Biochemist: Which surface of the target does this nanobody cover? The target is a DUF4625 domain-containing protein from Bacteroidota: MKSINKPILFVLSFMFILSSCQENAEPNLPSPTIDNLEIGLNNDEIGVIGEDFHLNADILAGELIEQVQIQINPIDEESYDAYWAFELTWEEYKGVRNTNVHKHFDIPEDAVEGVYDFLIIVTDQNGTITEEKRSITIYKEENLPTAP

The starting binder is: QVQLVETGGGLVQPGGSLRLSCTASGFTFRYSYMNWVRQAPGKGLEWLSGIYSDGTTTYYADSVKGRFTISRDNAKNTLYLQMNSLQPDDTAVYFCAKGRSDPETEEERLSGLIWGQGTQVTVSS

In silico complex, binder last:
Amino acid sequence: MKSINKPILFVLSFMFILSSCQENAEPNLPSPTIDNLEIGLNNDEIGVIGEDFHLNADILAGELIEQVQIQINPIDEESYDAYWAFELTWEEYKGVRNTNVHKHFDIPEDAVEGVYDFLIIVTDQNGTITEEKRSITIYKEENLPTAP
Amino acid sequence: QVQLVETGGGLVQPGGSLRLSCTASGFTFRYSYMNWVRQAPGKGLEWLSGIYSDGTTTYYADSVKGRFTISRDNAKNTLYLQMNSLQPDDTAVYFCAKGRSDPETEEERLSGLIWGQGTQVTVSS
Repeated sequence: MKSINKPILFVLSFMFILSSCQENAEPNLPSPTIDNLEIGLNNDEIGVIGEDFHLNADILAGELIEQVQIQINPIDEESYDAYWAFELTWEEYKGVRNTNVHKHFDIPEDAVEGVYDFLIIVTDQNGTITEEKRSITIYKEENLPTAP
Repeated sequence: QVQLVETGGGLVQPGGSLRLSCTASGFTFRYSYMNWVRQAPGKGLEWLSGIYSDGTTTYYADSVKGRFTISRDNAKNTLYLQMNSLQPDDTAVYFCAKGRSDPETEEERLSGLIWGQGTQVTVSS
């Protein structure tokens, strides 16, 4: 005949020990780094509607890159003739640890002049995210300031 | 309005070299994606090469890769094409052209181009 008494005392001690062992510190996950960020030709932070825009950044993943995204978003304190925002996502870097992101694209013809937040966002496969925020000014060609 | 003026064409012997220049005005050249295209006698327009505003990212058609070099000088608003190892099949009118920087297809590379008057290149002995 098996005794009922042994499980209670032994289980209490064992559960207390197991609880202590199971409260291991969570690992710190390494985040991506973004270096040498250049937005606009010669890092001038200017986009001209319908013309070529230059982006360059060096990215080192924490583990491996999942995606690289850029966003151009309105700033709450700024005034615009219409709402406009823009994003591009690149998945071609998925599974890469270390890369140079060098991209060119036309500023869309439907862009609205003004000062915007420019974000570059790197998502790691470990779930971490790194963002860099800069400022970009978008002009129609006819309103582009003359060079100083 | 966009103006593109090509110079540097002429008569050259097979195996020879020429350097074409294109002076741009009427738009902000330093932010543009620029191209060279050509049209041989009785033929359609052929895209040859493109260069981004930064002056370092370049593309070439297979027919000219390794023989032609595109470059630009943003301070002078000038686009260049160095042409080496010229052959009779390179005989054409050569055009400097402004286009979009992110074409999705080869048809888009030729669509919507704004090009100049052209310069004649003749490769003949």

Structural biologist: It covers mostly strands and loops, where acidic side chains lie beside histidines and a hydrophobic patch. All structures here are computed rather than measured, as are the binding changes, which express how a structure prediction model rates each variant's interface.

Biochemist: What does the first trial, arginine 100 to tyrosine with proline 103 to glycine in the binder's CDR3 loop, do?

Structural biologist: Predicted binding is greatly reduced. Arg100 only grazes target Asp106 and Pro103 has no consistent partner, yet the variant cannot be placed reliably. Those sparse contacts don't explain the loss.

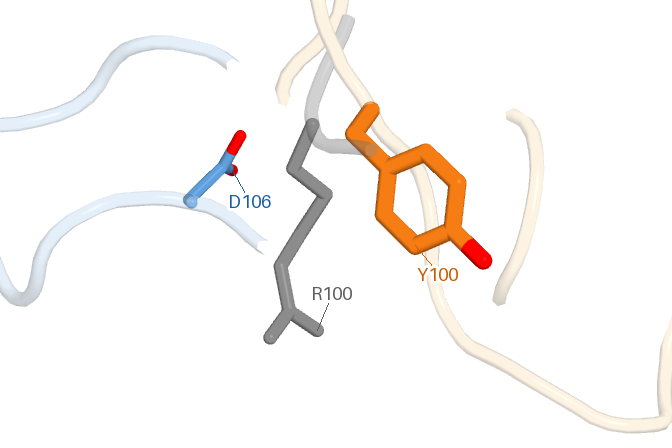
Arginine 100 to tyrosine, overlaid on the earlier pose near target Asp106, with the old side chain gray, the new orange and target residues blue. Throughout, dashed lines are the polar contacts of just the one model drawn; the description keeps to bonds found in a majority of the models.

Biochemist: And serine 53 to arginine, in CDR2?

Structural biologist: That sharply reduces predicted binding. Ser53 hydrogen-bonds to target Asp52 and rests against it, whereas arginine yields no dependable pose. Its charge looks complementary, so perhaps it simply fits poorly.

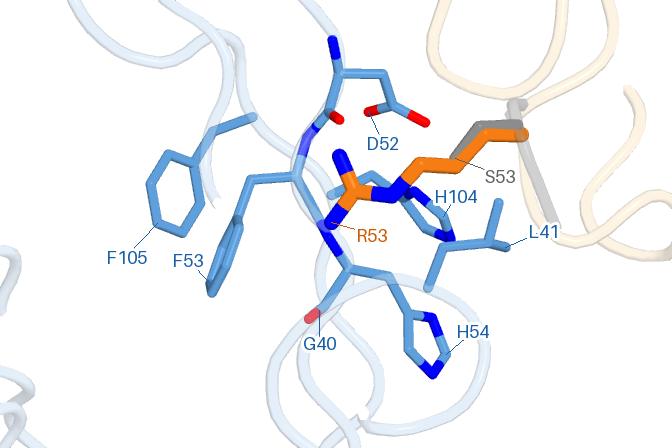
Serine 53 to arginine, overlaid on the earlier pose near target Leu41, Asp52 and His54.

Biochemist: What about its neighbor, tyrosine 52 to lysine?

Structural biologist: Predicted binding is much reduced. The binder's Tyr52 lies against target His104, and with lysine the docking becomes uncertain. A flexible chain probably cannot reproduce that contact between rings.

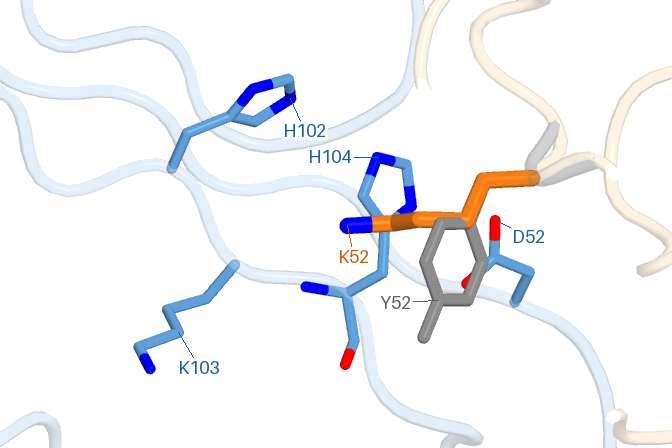
Tyrosine 52 to lysine, overlaid on the earlier pose near target Asp52 and His104.

Biochemist: How does tyrosine 31 to arginine in CDR1 fare, together with aspartate 54 to lysine in CDR2?

Structural biologist: The pair greatly reduces predicted binding and leaves no reliable pose. Tyr31 touches target Leu41, Val48, Glu51 and Leu144, hydrogen-bonds to Asp44 and pairs backbones with Asp52. The binder's Asp54 hydrogen-bonds to target His102 and His104. Disturbing either network could be responsible.

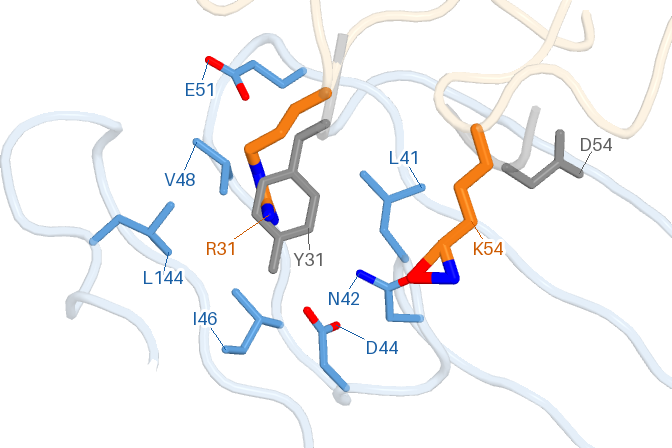
Tyrosine 31 to arginine and aspartate 54 to lysine, with target Leu41, Asp44 and Val48.

Biochemist: And tyrosine 31 to valine alone?

Structural biologist: Predicted binding is reduced, and the placement is uncertain. Valine is hydrophobic, but presumably too short to span the patch, and it has no hydroxyl for target Asp44.

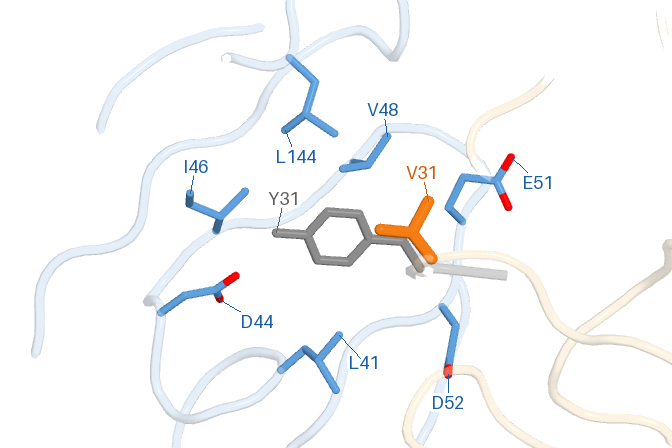
Tyrosine 31 to valine, with target Asp44, Val48 and Leu144.

Biochemist: What comes of arginine 30 to glutamate in CDR1, plus threonine 105 to serine in CDR3?

Structural biologist: Reduced predicted binding, without a trustworthy pose. Arg30 leans on target Leu41, while Thr105 has no stable contact. Glutamate may be unwelcome near this acidic surface, but the trial doesn't separate the replacements.

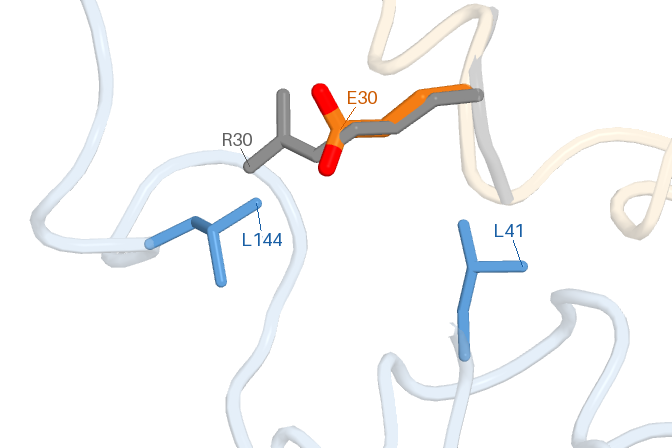
Arginine 30 to glutamate, with target Leu41 and Leu144.

Biochemist: Suppose the binder takes tyrosine 31 to threonine and serine 53 to glutamate?

Structural biologist: Predicted binding is strongly reduced, and no convincing complex emerges. Threonine removes the ring from the hydrophobic patch, and glutamate would put a negative charge beside target Asp52. Either could hurt.

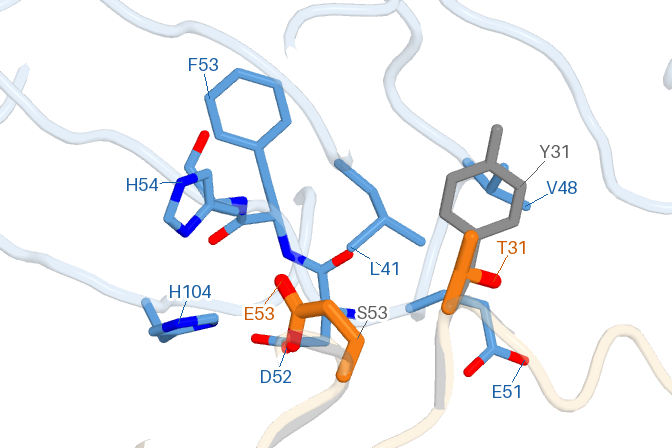
Tyrosine 31 to threonine and serine 53 to glutamate, overlaid on the earlier pose near target Val48 and Asp52.

Biochemist: What about threonine 28 to alanine in CDR1, with serine 53 to glutamine?

Structural biologist: Predicted binding is improved, making this the best design so far. Ala28 keeps the backbone hydrogen bond to target Glu141, but loses threonine's side-chain bond and its contact with target Leu144. Gln53 hydrogen-bonds to the backbone and side chain of target Asp52 and reaches Leu41 and His54.

Elsewhere in the binder, Arg30 gains a salt bridge to target Asp44, Tyr31 trades target Leu41 for Ile46, and Ser101 loses its hydrogen bond to target Asp52. Glutamine's uncharged reach may help, though neither replacement can be credited alone.

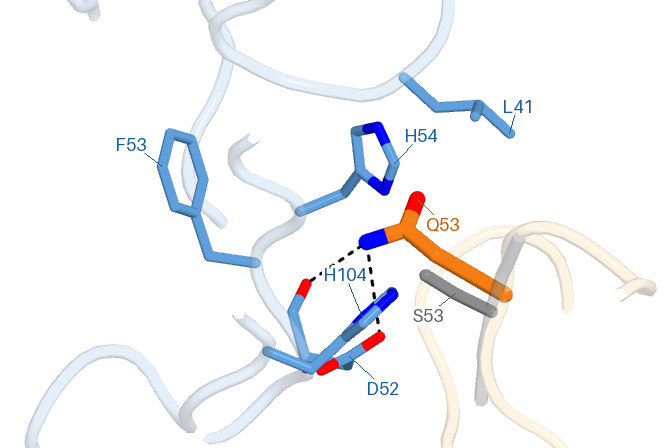
Serine 53 to glutamine, with target Leu41, Asp52 and His54.

Biochemist: With both carried forward, what does tyrosine 52 to histidine do?

Structural biologist: It improves predicted binding and is kept. Both rings touch target Asp52 and His104 here, but histidine adds a hydrogen bond to Asp52, a plausible source of the gain. The binder's Thr57 now meets target His104, Gln53 rearranges its bonds to target Asp52, and Tyr31 leaves target Glu51.

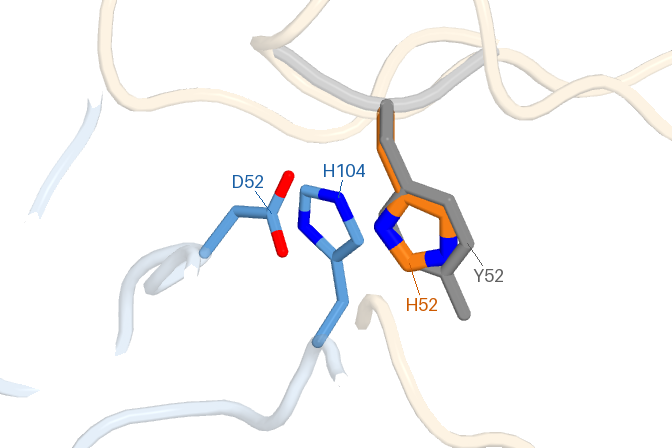
Tyrosine 52 to histidine, with target Asp52 and His104.

Biochemist: And alanine 28 to threonine with histidine 52 to tyrosine, restoring both starting residues?

Structural biologist: Against the best design so far, predicted binding is greatly reduced. Thr28 regains its side-chain bond to target Glu141 and its contact with Leu144, while the binder's Tyr52 lacks the bond to target Asp52. The recovered contacts apparently don't compensate.

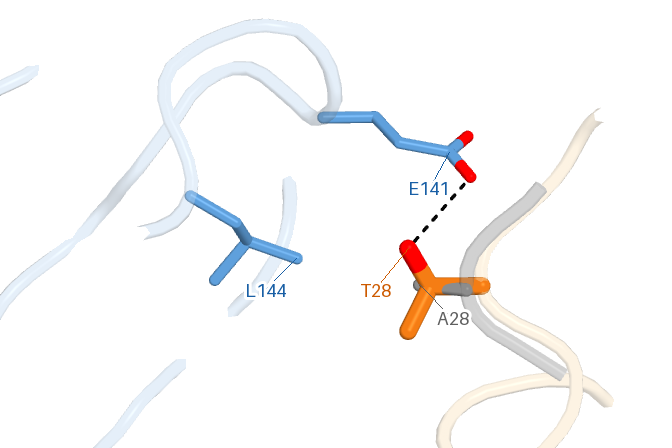
Alanine 28 to threonine, with target Glu141 and Leu144.

Biochemist: How about aspartate 54 to phenylalanine, with aspartate 102 to glutamate in CDR3?

Structural biologist: There is a large reduction in predicted binding, and the pose is unresolved. Phenylalanine cannot make Asp54's hydrogen bonds to the target histidines, while Glu102 retains the negative charge that sits near target Asp106. Their separate effects are unknown.

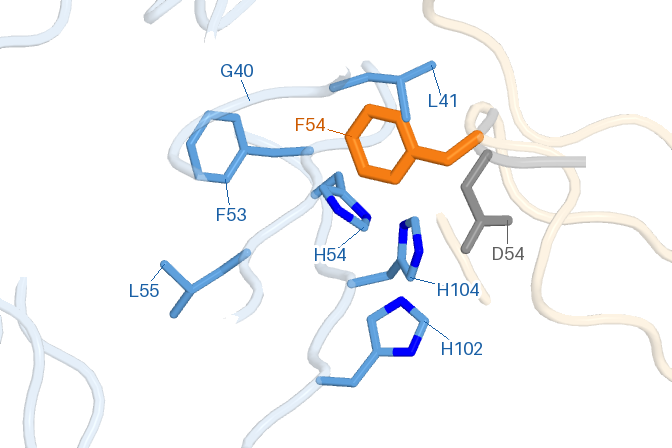
Aspartate 54 to phenylalanine, overlaid on the earlier pose near target His54, His102 and His104.

Biochemist: What happens with tyrosine 31 to arginine and aspartate 54 to histidine?

Structural biologist: Predicted binding is again much reduced, with no dependable placement. Arginine probably suits target Ile46, Val48 and Leu144 less well than tyrosine does, and histidine removes the carboxylate that engages target His102 and His104.

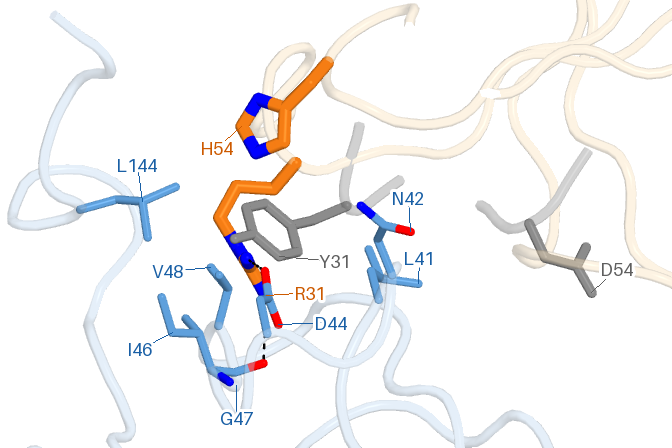
Tyrosine 31 to arginine and aspartate 54 to histidine, with target Ile46, Val48 and Leu144.

Biochemist: And glutamine 53 to lysine?

Structural biologist: This replacement sharply reduces predicted binding. Gln53 nestles against target Leu41, Asp52 and His54, whereas lysine gives no reliable pose. Since arginine also fares badly, this position seems to prefer a neutral polar group to a positive one.

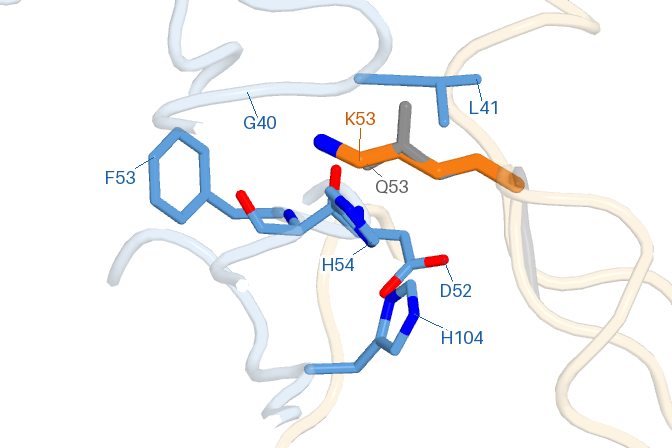
Glutamine 53 to lysine, overlaid on the earlier pose near target Leu41, Asp52 and His54.

Biochemist: What of phenylalanine 27 to asparagine in CDR1, with histidine 52 to lysine?

Structural biologist: Predicted binding is greatly reduced, and the binder shifts. Phe27 only brushes target Glu141, whereas Asn27 bonds to the backbone of target Leu144 and touches Thr146. But Lys52 loses histidine's hold on target Asp52 and His104, and the binder's Ala28 and Tyr31 lose their backbone hydrogen bonds. Those losses seem to outweigh the new contacts.

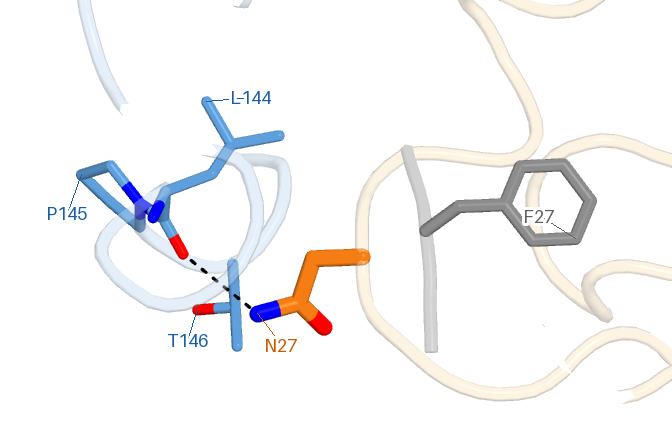
Phenylalanine 27 to asparagine near target Leu144 and Thr146, with the old binder overlaid on the new pose.

Biochemist: What does aspartate 102 to asparagine do?

Structural biologist: Predicted binding is essentially unchanged, so Asp102 stays. Asparagine removes the like charge near target Asp106 and hydrogen-bonds to the backbone of His104, while the binder's Ser101 loses contact with target Asp52. That apparent repulsion may cost little.

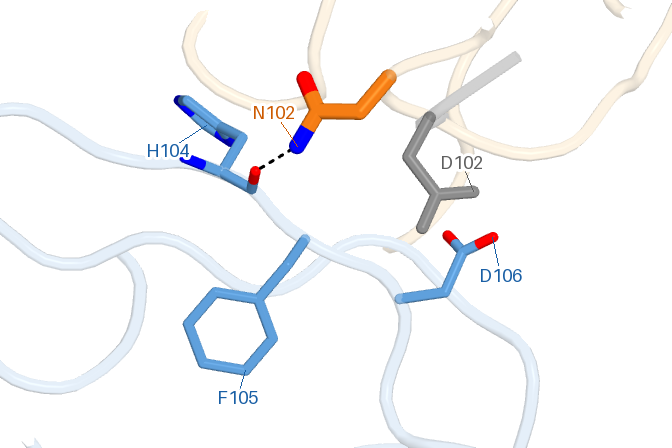
Aspartate 102 to asparagine, with target His104 and Asp106.

Biochemist: And aspartate 54 to glutamate with proline 103 to glycine?

Structural biologist: Together they improve predicted binding, and both are kept. Glu54 holds on to target His104, gives up the bond to His102 and reaches His54. Gly103, like proline, has no consistent partner. The binder's Arg30 and Tyr31 gain contact with target Leu41, and Tyr33 with target Asp52, while Ser101 loses its contact with target Asp52 and its bond to the Asp106 backbone. A longer acid or a more flexible CDR3 could each contribute.

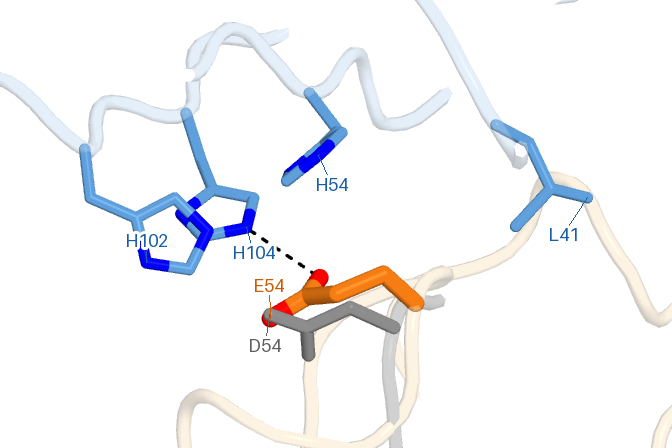
Aspartate 54 to glutamate, with target His54, His102 and His104.

Biochemist: Which design is best overall?

Structural biologist: The one carrying Ala28, His52, Gln53, Glu54 and Gly103. Its predicted binding is greatly improved over the start, and its interface is modelled with confidence. Its sequence is: QVQLVETGGGLVQPGGSLRLSCTASGFAFRYSYMNWVRQAPGKGLEWLSGIHQEGTTTYYADSVKGRFTISRDNAKNTLYLQMNSLQPDDTAVYFCAKGRSDGETEEERLSGLIWGQGTQVTVSS

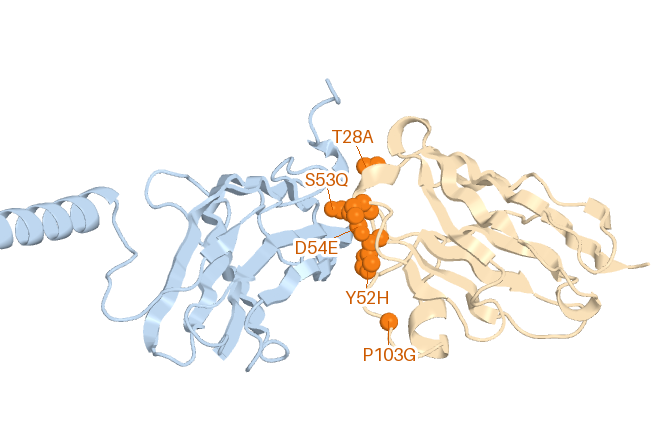
The whole final complex, target pale blue and binder pale orange, with side chains that differ from the start as orange spheres.

Biochemist: So what does this target want from a binder?

Structural biologist: In CDR1, the predictions favor tyrosine at 31, its ring covering target Leu41, Ile46, Val48 and Leu144 and its hydroxyl meeting Asp44. Alanine suffices at 28, where the backbone bonds to target Glu141.

In CDR2, they favor a hydrogen-bonding ring, histidine, at 52 against target Asp52 and His104. Position 53 suits a neutral amide that bonds to the backbones of target Leu41, Asp52 and His54, and 54 suits an acid facing the target's histidines.

In CDR3, Lys98 forms a salt bridge with target Glu51, Arg100 with target Asp106 and Glu109, and Ser101 hydrogen-bonds to target Asp106. Since the best design contains Gly103, losing Arg100 is the likelier cause of the first trial's result.

The predictions argue against shrinking Tyr31 or putting positive side chains at binder positions 52 and 53. Losing the acid at 54 also looks unfavorable, though it is only tried alongside other replacements. Acidic as this target is, the middle of the site appears to favor close fit and hydrogen bonds over added positive charge.